# Mutating a minibinder against a Fibrobacter HPt domain

The target was an HPt domain-containing protein from Fibrobacter intestinalis.

Target sequence: MLSLLERFLNKFAADRSIYEQLVKSLAEKDAKGALAASHSLKGMTANLSMLKLSELFARQVAFFRTDRFEEASAMMPEIDDEFHRMIVLIEE

Starting binder: SSSSSSSSLSPSERRRRGEEALRALARLLIYLRKLLRIQRSGGGPSDRAKINNLKRLAREEVEKMKRLSPELYEEFREEVEEFLREI

Predicted starting complex, target first:
Amino acid sequence: MLSLLERFLNKFAADRSIYEQLVKSLAEKDAKGALAASHSLKGMTANLSMLKLSELFARQVAFFRTDRFEEASAMMPEIDDEFHRMIVLIEE
Amino acid sequence: SSSSSSSSLSPSERRRRGEEALRALARLLIYLRKLLRIQRSGGGPSDRAKINNLKRLAREEVEKMKRLSPELYEEFREEVEEFLREI
């Protein structure tokens, strides 16, 4: 029982931590850091079946990889809305 | 749900199934917390029916999660199987 709860909470905390790193990297104009965070979030959210969020990060990663930093950054309102929606879904 | 592999599953349908599986996992965790609380307080005969009902509900949520998102189940498989052995 305890191992399942701990495993889930650890994965969820890691998701939130990396999301904070993405936001920080974007504010600092650190494209490499933002790409790394966005790519990690794509995989982690897919593993938790957050497929819309994972698709959004996949598009953001594609922007970072083609040097379209401003377009990647412009996705953040949509990404933030979906990230918040997932938090609400889990914490109900 | 879609039956044809030559037609790709719609992204919105895959998303819906995944979200329902995630809701099943969230409910499972609620039941686990309730079971842990009873276990820590030394649950007596008056708790037997509540414990049995929580175990039944938890097993139902595991089956929903497996059905709706095998991928989510596989992510937590070891821990879920350990839990099922305990109840």

Every structure and outcome here was computed, so statements about binding are predictions with no measured affinity behind them.

## The two binder helices and the target's N-terminal region

The first mutant, Leu28Asn, scored far below the starting design, which served as the reference. Leu28, on the binder's first helix, had packed against the target's Leu4, and with asparagine there the complex could no longer be placed reliably. A shorter, polar amide was probably a poor partner for that nonpolar side chain.

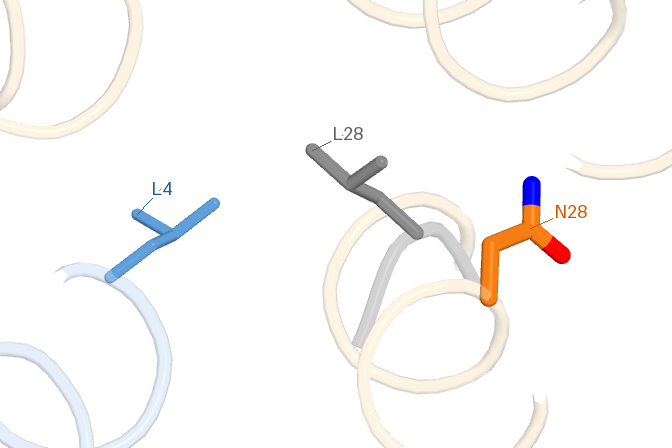
Leu28Asn near target Leu4, with the mutant laid onto the earlier design's pose (old side chain gray, new one orange, target residues blue). Throughout, dashed lines are the polar contacts of just the one model drawn; some don't hold up in repeat predictions, and the text doesn't count them.

Leu22Ile, Leu36Val and Phe76Ile together came out behind in the prediction. On the first helix, Leu22 had rested against target Met50, Leu89 and Ile90, and Leu36 against target Met1. Phe76, on the third helix, had touched target Leu4, Arg7, Phe8, Lys11 and Leu48. No dependable binding mode emerged. All three replacements were hydrophobic but branched close to the backbone, so shape or reach may have mattered, though none was tested alone.

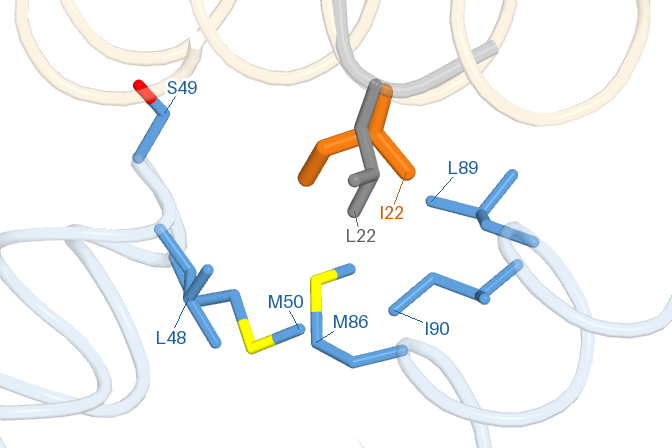
Leu22Ile with target Leu48, Ser49, Met50, Met86, Leu89 and Ile90.

With Leu32Pro, the binder fell far below the reference. Leu32 had covered target Met1 and Leu4 from within the first helix, and the mutant's position on the target was uncertain. Proline lacks the backbone NH that a helix needs for hydrogen bonding, so it likely disturbed the helix as well as removing a packing side chain.

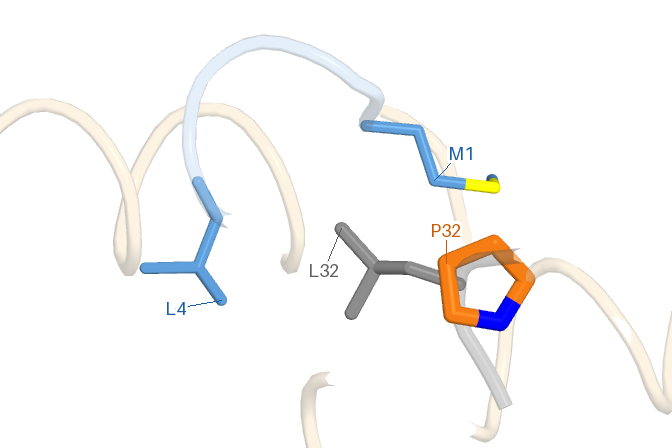
Leu32Pro beside target Met1 and Leu4.

Glu86Thr scored below the reference. Near the end of the binder's third helix, Glu86 had hydrogen-bonded to the backbone of target Met1, whereas threonine only packed against that residue. The binder's Arg15 picked up a contact with target Leu51, but the extra packing apparently did not repay the lost bond.

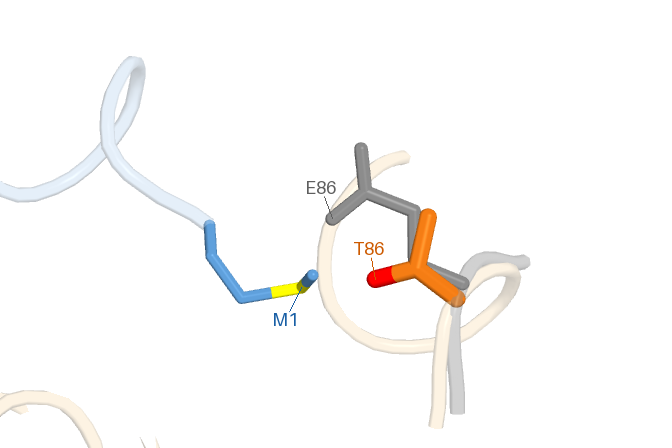
Glu86Thr next to target Met1.

Pairing Ala26Tyr with Glu79Asp put the mutant far behind in the prediction, with no trustworthy docked structure. Ala26, on the first helix, had only grazed target Ile90. Glu79, on the third, had lain along target Ser3, Leu4 and Arg7 and formed a salt bridge with the arginine. Aspartate kept the charge but shortened the reach, while tyrosine added considerable bulk, and either could have been responsible.

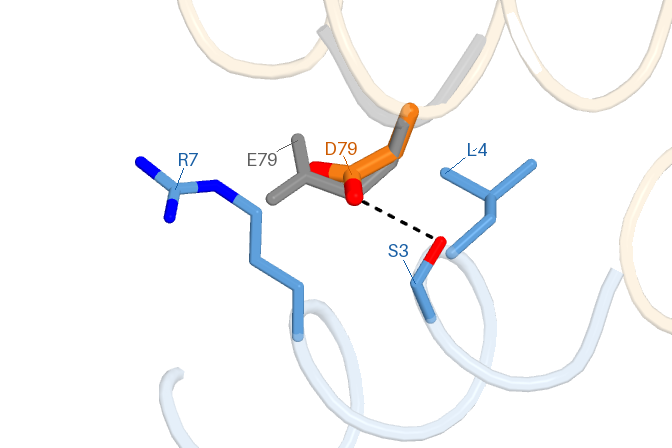
Glu79Asp with target Ser3, Leu4 and Arg7.

The Gln39Phe and Glu79Asn mutant also scored far below the reference. Gln39, on the first helix, had made only marginal contact with target Met1. Asparagine at binder position 79 gave up both the length and the charge that glutamate had presented to target Arg7. The prediction did not settle on a complex, and the effects of the two mutations could not be separated.

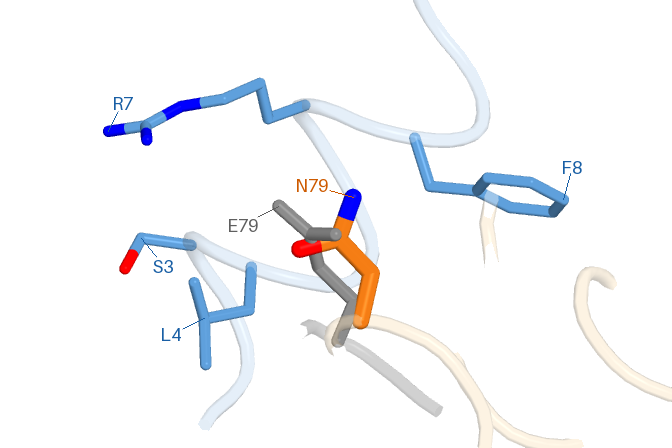
Glu79Asn with target Ser3, Leu4, Arg7 and Phe8.

Arg14Phe, Leu29Tyr and Glu75Ser, made together, came out far behind. On the first helix, Arg14 had hardly reached target Leu51, but Leu29 had nestled against target Leu4, Leu5 and Phe8. Glu75, on the third helix, had formed salt bridges with target Arg7 and Lys11, a backbone hydrogen bond with Arg7, and packing contacts with Lys11 and Asn47. The mutant had no reliable placement. Serine could not supply those salt bridges, and tyrosine may have crowded the nonpolar patch, but neither explanation was isolated.

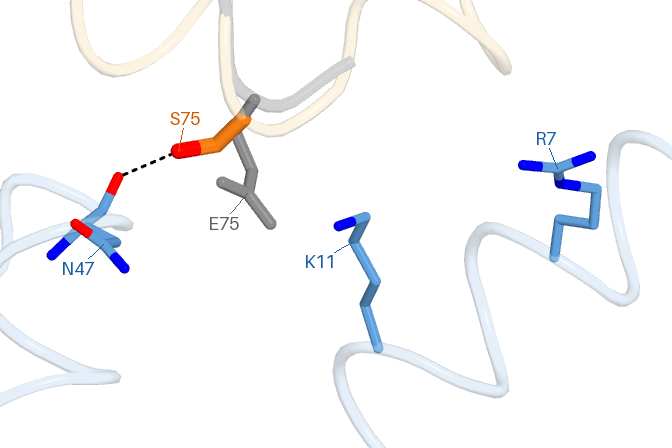
Glu75Ser facing target Arg7, Lys11 and Asn47.

## The first helix and the target's C-terminal region

Glu19Gln alone dropped the binder far below the reference and left its docking uncertain. Glu19 had formed a salt bridge with target Arg85 and packed against target Met86 and Leu89, while sitting near the like charge of target Glu82. Glutamine is almost the same size but neutral, which suggested that the attraction to the arginine was worth more than relief from the nearby repulsion.

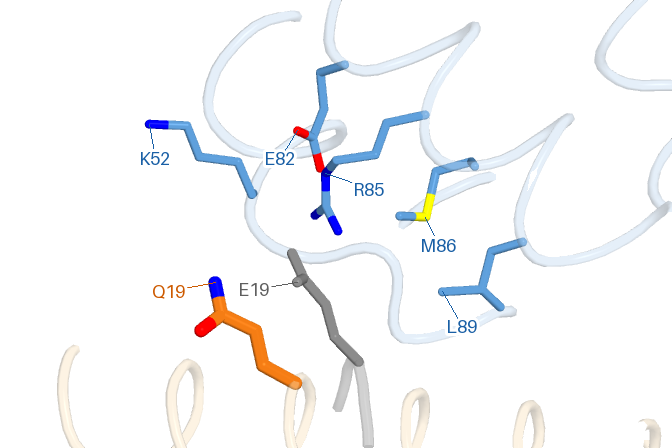
Glu19Gln among target Lys52, Glu82, Arg85, Met86 and Leu89.

A mutant carrying Leu22Met and Glu82Arg ended up far behind in the prediction, without a credible bound arrangement. The binder's Leu22 had filled space by target Met50, Leu89 and Ile90, and the binder's own Glu82, on the third helix, had hydrogen-bonded to target Ser3. Flexible methionine may have fitted less snugly, or arginine may have been unwelcome near an already basic stretch of the target.

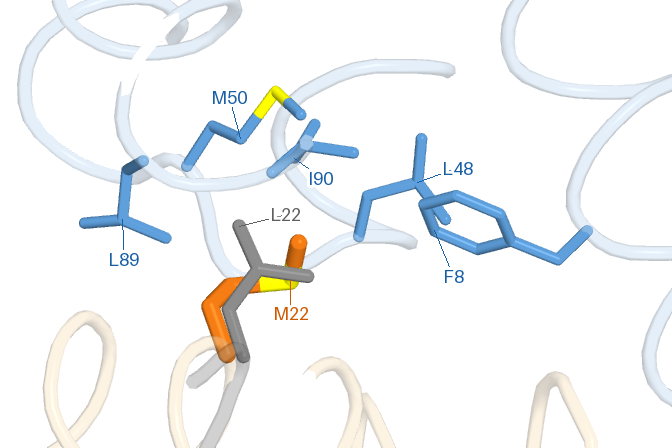
Leu22Met with target Phe8, Leu48, Met50, Leu89 and Ile90.

Ala26Tyr, this time with Arg33Ile, scored far below the reference. The small alanine had just brushed target Ile90, and Arg33, further along the same helix, had packed against target Leu5. No binding geometry could be trusted afterwards. Both mutants containing Tyr26 had fared badly, hinting at too little room for a ring, although each carried a second mutation.

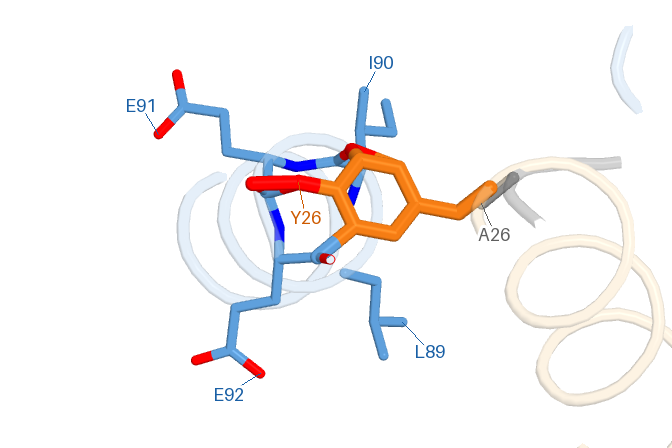
Ala26Tyr near target Leu89, Ile90, Glu91 and Glu92.

## Along the third helix

Glu79Leu came out about level with the reference and was not kept. Leucine lost the salt bridge to target Arg7 and the contact with Ser3, but still packed on target Leu4 and Arg7 and added Phe8 and Lys11. Several first-helix contacts rearranged too: the binder's Leu28 and Leu29 left target Leu4, while its Leu32 gained target Leu5 and Phe8. The salt bridge therefore seemed replaceable by nonpolar packing, which the short, polar aspartate and asparagine tried earlier would have been poorly suited to provide.

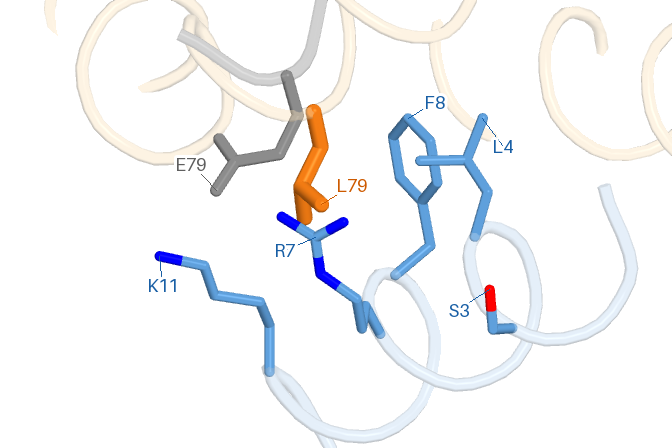
Glu79Leu with target Ser3, Leu4, Arg7, Phe8 and Lys11.

For Glu86Val, the prediction came in below the reference. Valine scarcely touched target Met1 and had no side-chain group to replace glutamate's hydrogen bond to its backbone. The binder's Leu32 also lost contact with target Leu4. As with threonine, a short, branched side chain seemed unable to hold this end of the target.

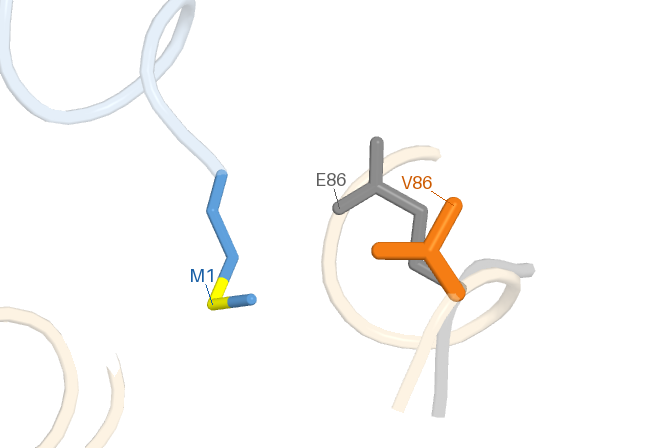
Glu86Val beside target Met1.

## Around the rim of the interface

Pro11Arg together with Glu71Ile scored above the reference. Pro11, at the start of the first helix, had made no consistent contact with the target, whereas arginine packed against target Glu55 and formed a salt bridge with it. On the third helix, Glu71 had only skimmed target Asn47, and isoleucine now packed against it. Each mutation added a contact at a little-used position, so the credit could not be divided. Both were carried forward in the new reference.

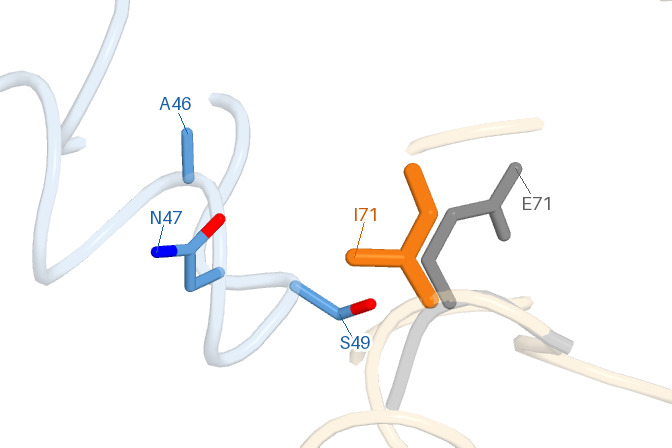
Glu71Ile with target Ala46, Asn47 and Ser49.

Combining Glu19Lys with Phe76Ile left the mutant far behind that reference, with no convincing placement. Lysine put a positive charge where glutamate had paired with target Arg85, and isoleucine removed the ring that had spanned target Leu4, Arg7, Phe8, Lys11 and Leu48. The result agreed with the earlier sign that binder position 19 needed its negative charge, but the loss of the ring may also have contributed.

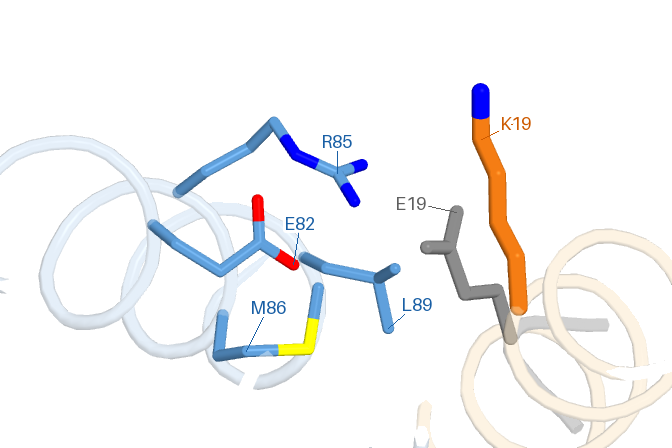
Glu19Lys near target Glu82, Arg85, Met86 and Leu89, with the mutant laid onto the earlier design's pose.

Ile30Lys came out ahead in the prediction and became the reference. Isoleucine, on the first helix, had made little contact with Glu92, the last residue of the target chain, while lysine hydrogen-bonded to its backbone. A long, positively charged donor plausibly suited this acidic end better than a hydrocarbon did. The gain came even though the binder's Arg23 now lay close to the like charge of target Arg85.

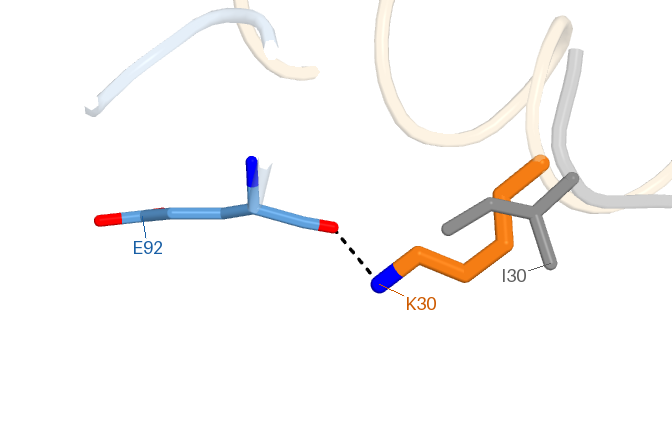
Ile30Lys next to target Glu92.

Reverting with Lys30Ile while adding Glu86Arg scored far below the reference. The hydrogen bonds to the backbones of target Glu92 and Met1 both disappeared, and the replacements hardly touched those residues. The binder's Leu22 also lost target Ile90 and its Leu32 lost target Leu4, although its Arg23 moved clear of target Arg85. Undoing the previous gain probably explained part of the drop, and arginine, like threonine and valine, did not reproduce the bond made by Glu86.

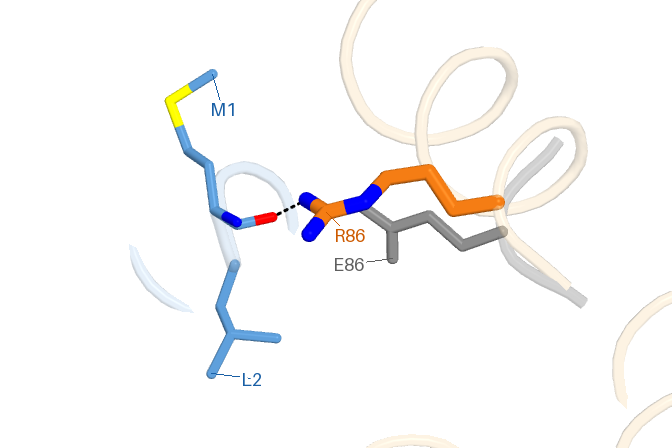
Glu86Arg beside target Met1 and Leu2.

The triple mutant Arg15Glu, Ala26Val and Leu32Ile, all on the first helix, came out ahead and took over as the reference. Arg15 had packed against target Lys52 and, by this stage, formed a salt bridge with target Glu55. Glutamate gave up that bridge and packed against target Leu51 and Lys52, where a negative charge may have sat more comfortably beside the lysine. Val26 kept the contact with target Ile90 that alanine had by then acquired, and Ile32 retained target Met1 and Leu4.

Elsewhere, the binder's Gly18 gained a backbone hydrogen bond to target Ser49, its Leu72 began packing on the same serine, and its Leu22 exchanged target Ile90 for Phe8. The binder's Ile71 lost target Asn47. This looked like a subtle reseating, which could not be assigned to any one mutation.

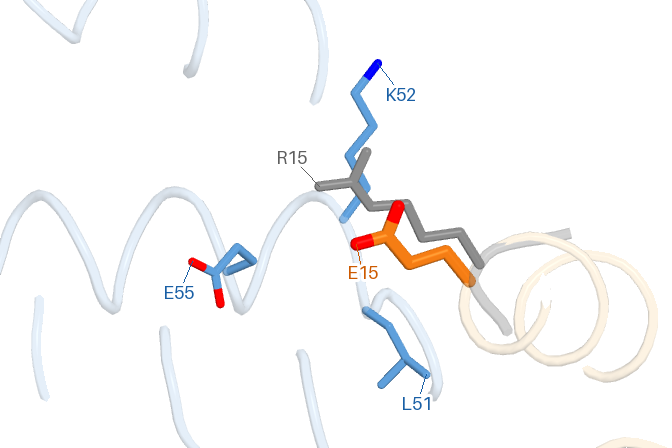
Arg15Glu with target Leu51, Lys52 and Glu55.

## Packing contacts on the third helix

Leu72Pro scored far below the reference. Leucine had packed against target Leu48 and Ser49, whereas proline made no lasting contact. The hydrogen bond from the binder's Gly18 to target Ser49 vanished too, as did the packing of its Leu28 on target Leu4. These distant losses suggested that removing the leucine, perhaps with some distortion of the helix, had shifted the whole binder.

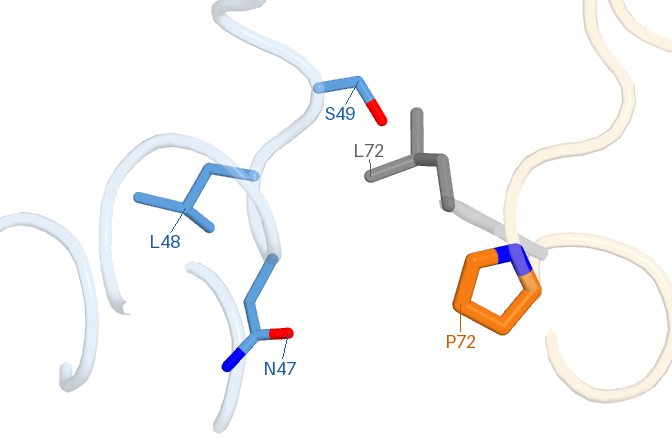
Leu72Pro near target Asn47, Leu48 and Ser49.

Phe83Tyr came out behind in the prediction. Phenylalanine had packed against target Met1, but tyrosine only grazed it. The binder's Leu35 also lost target Met1, and its Glu75 stopped packing on target Asn47. The added hydroxyl was probably awkward to accommodate in the nonpolar cluster around the methionine.

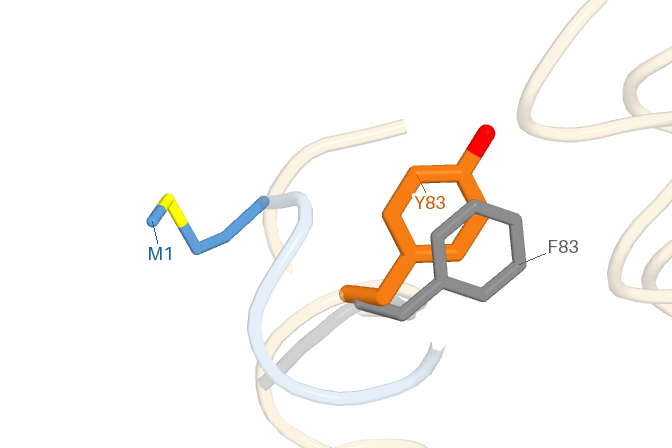
Phe83Tyr beside target Met1.

## What this target wants from a binder

The best design carried Pro11Arg, Arg15Glu, Ala26Val, Ile30Lys, Leu32Ile and Glu71Ile. It scored far above the starting design, and its interface was predicted with confidence.

Best design: SSSSSSSSLSRSERERRGEEALRALVRLLKYIRKLLRIQRSGGGPSDRAKINNLKRLAREEVEKMKRLSPILYEEFREEVEEFLREI

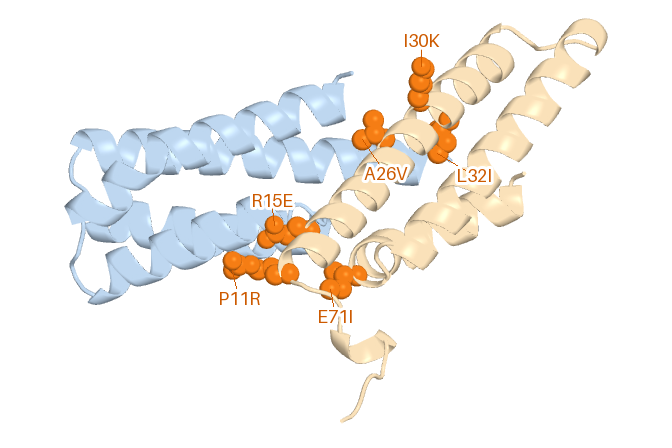
The whole final complex, with the target pale blue, the binder pale orange and side chains that differ from the start as orange spheres.

The predictions favored a continuous hydrophobic face across two binder helices. Leu25, Leu28, Leu29, Ile32, Leu35, Leu36, Phe76, Val80 and Phe83 covered the patch formed by target Met1, Leu4, Leu5 and Phe8. The binder's Leu22 and Val26 extended this face to target Met50, Leu89 and Ile90, and its Leu72 met target Leu48 and Ser49. Single mutations supported keeping leucine at 28 and 72, phenylalanine at 83, and a nonpolar, helix-compatible residue at 32.

Around that face, the predictions favored glutamate at binder position 19 for target Arg85 and at 86 for the backbone of target Met1. Glu75 paired with target Arg7 and Lys11 but was never changed alone, and position 79 accepted either glutamate or leucine. At the rim, Arg11 opposite target Glu55 and Glu15 beside target Lys52 each arrived in an improved combination. Lys30 helped on its own, although its hydrogen bond to target Glu92 was not among the best design's contacts.

The predictions argued against proline at binder positions 32 and 72, added polarity within the hydrophobic face, and losing the glutamates at 19 or 86. Tyrosine at 26, isoleucine at 76 and short polar residues at 79 also looked unfavorable, though that evidence came only from combined mutations.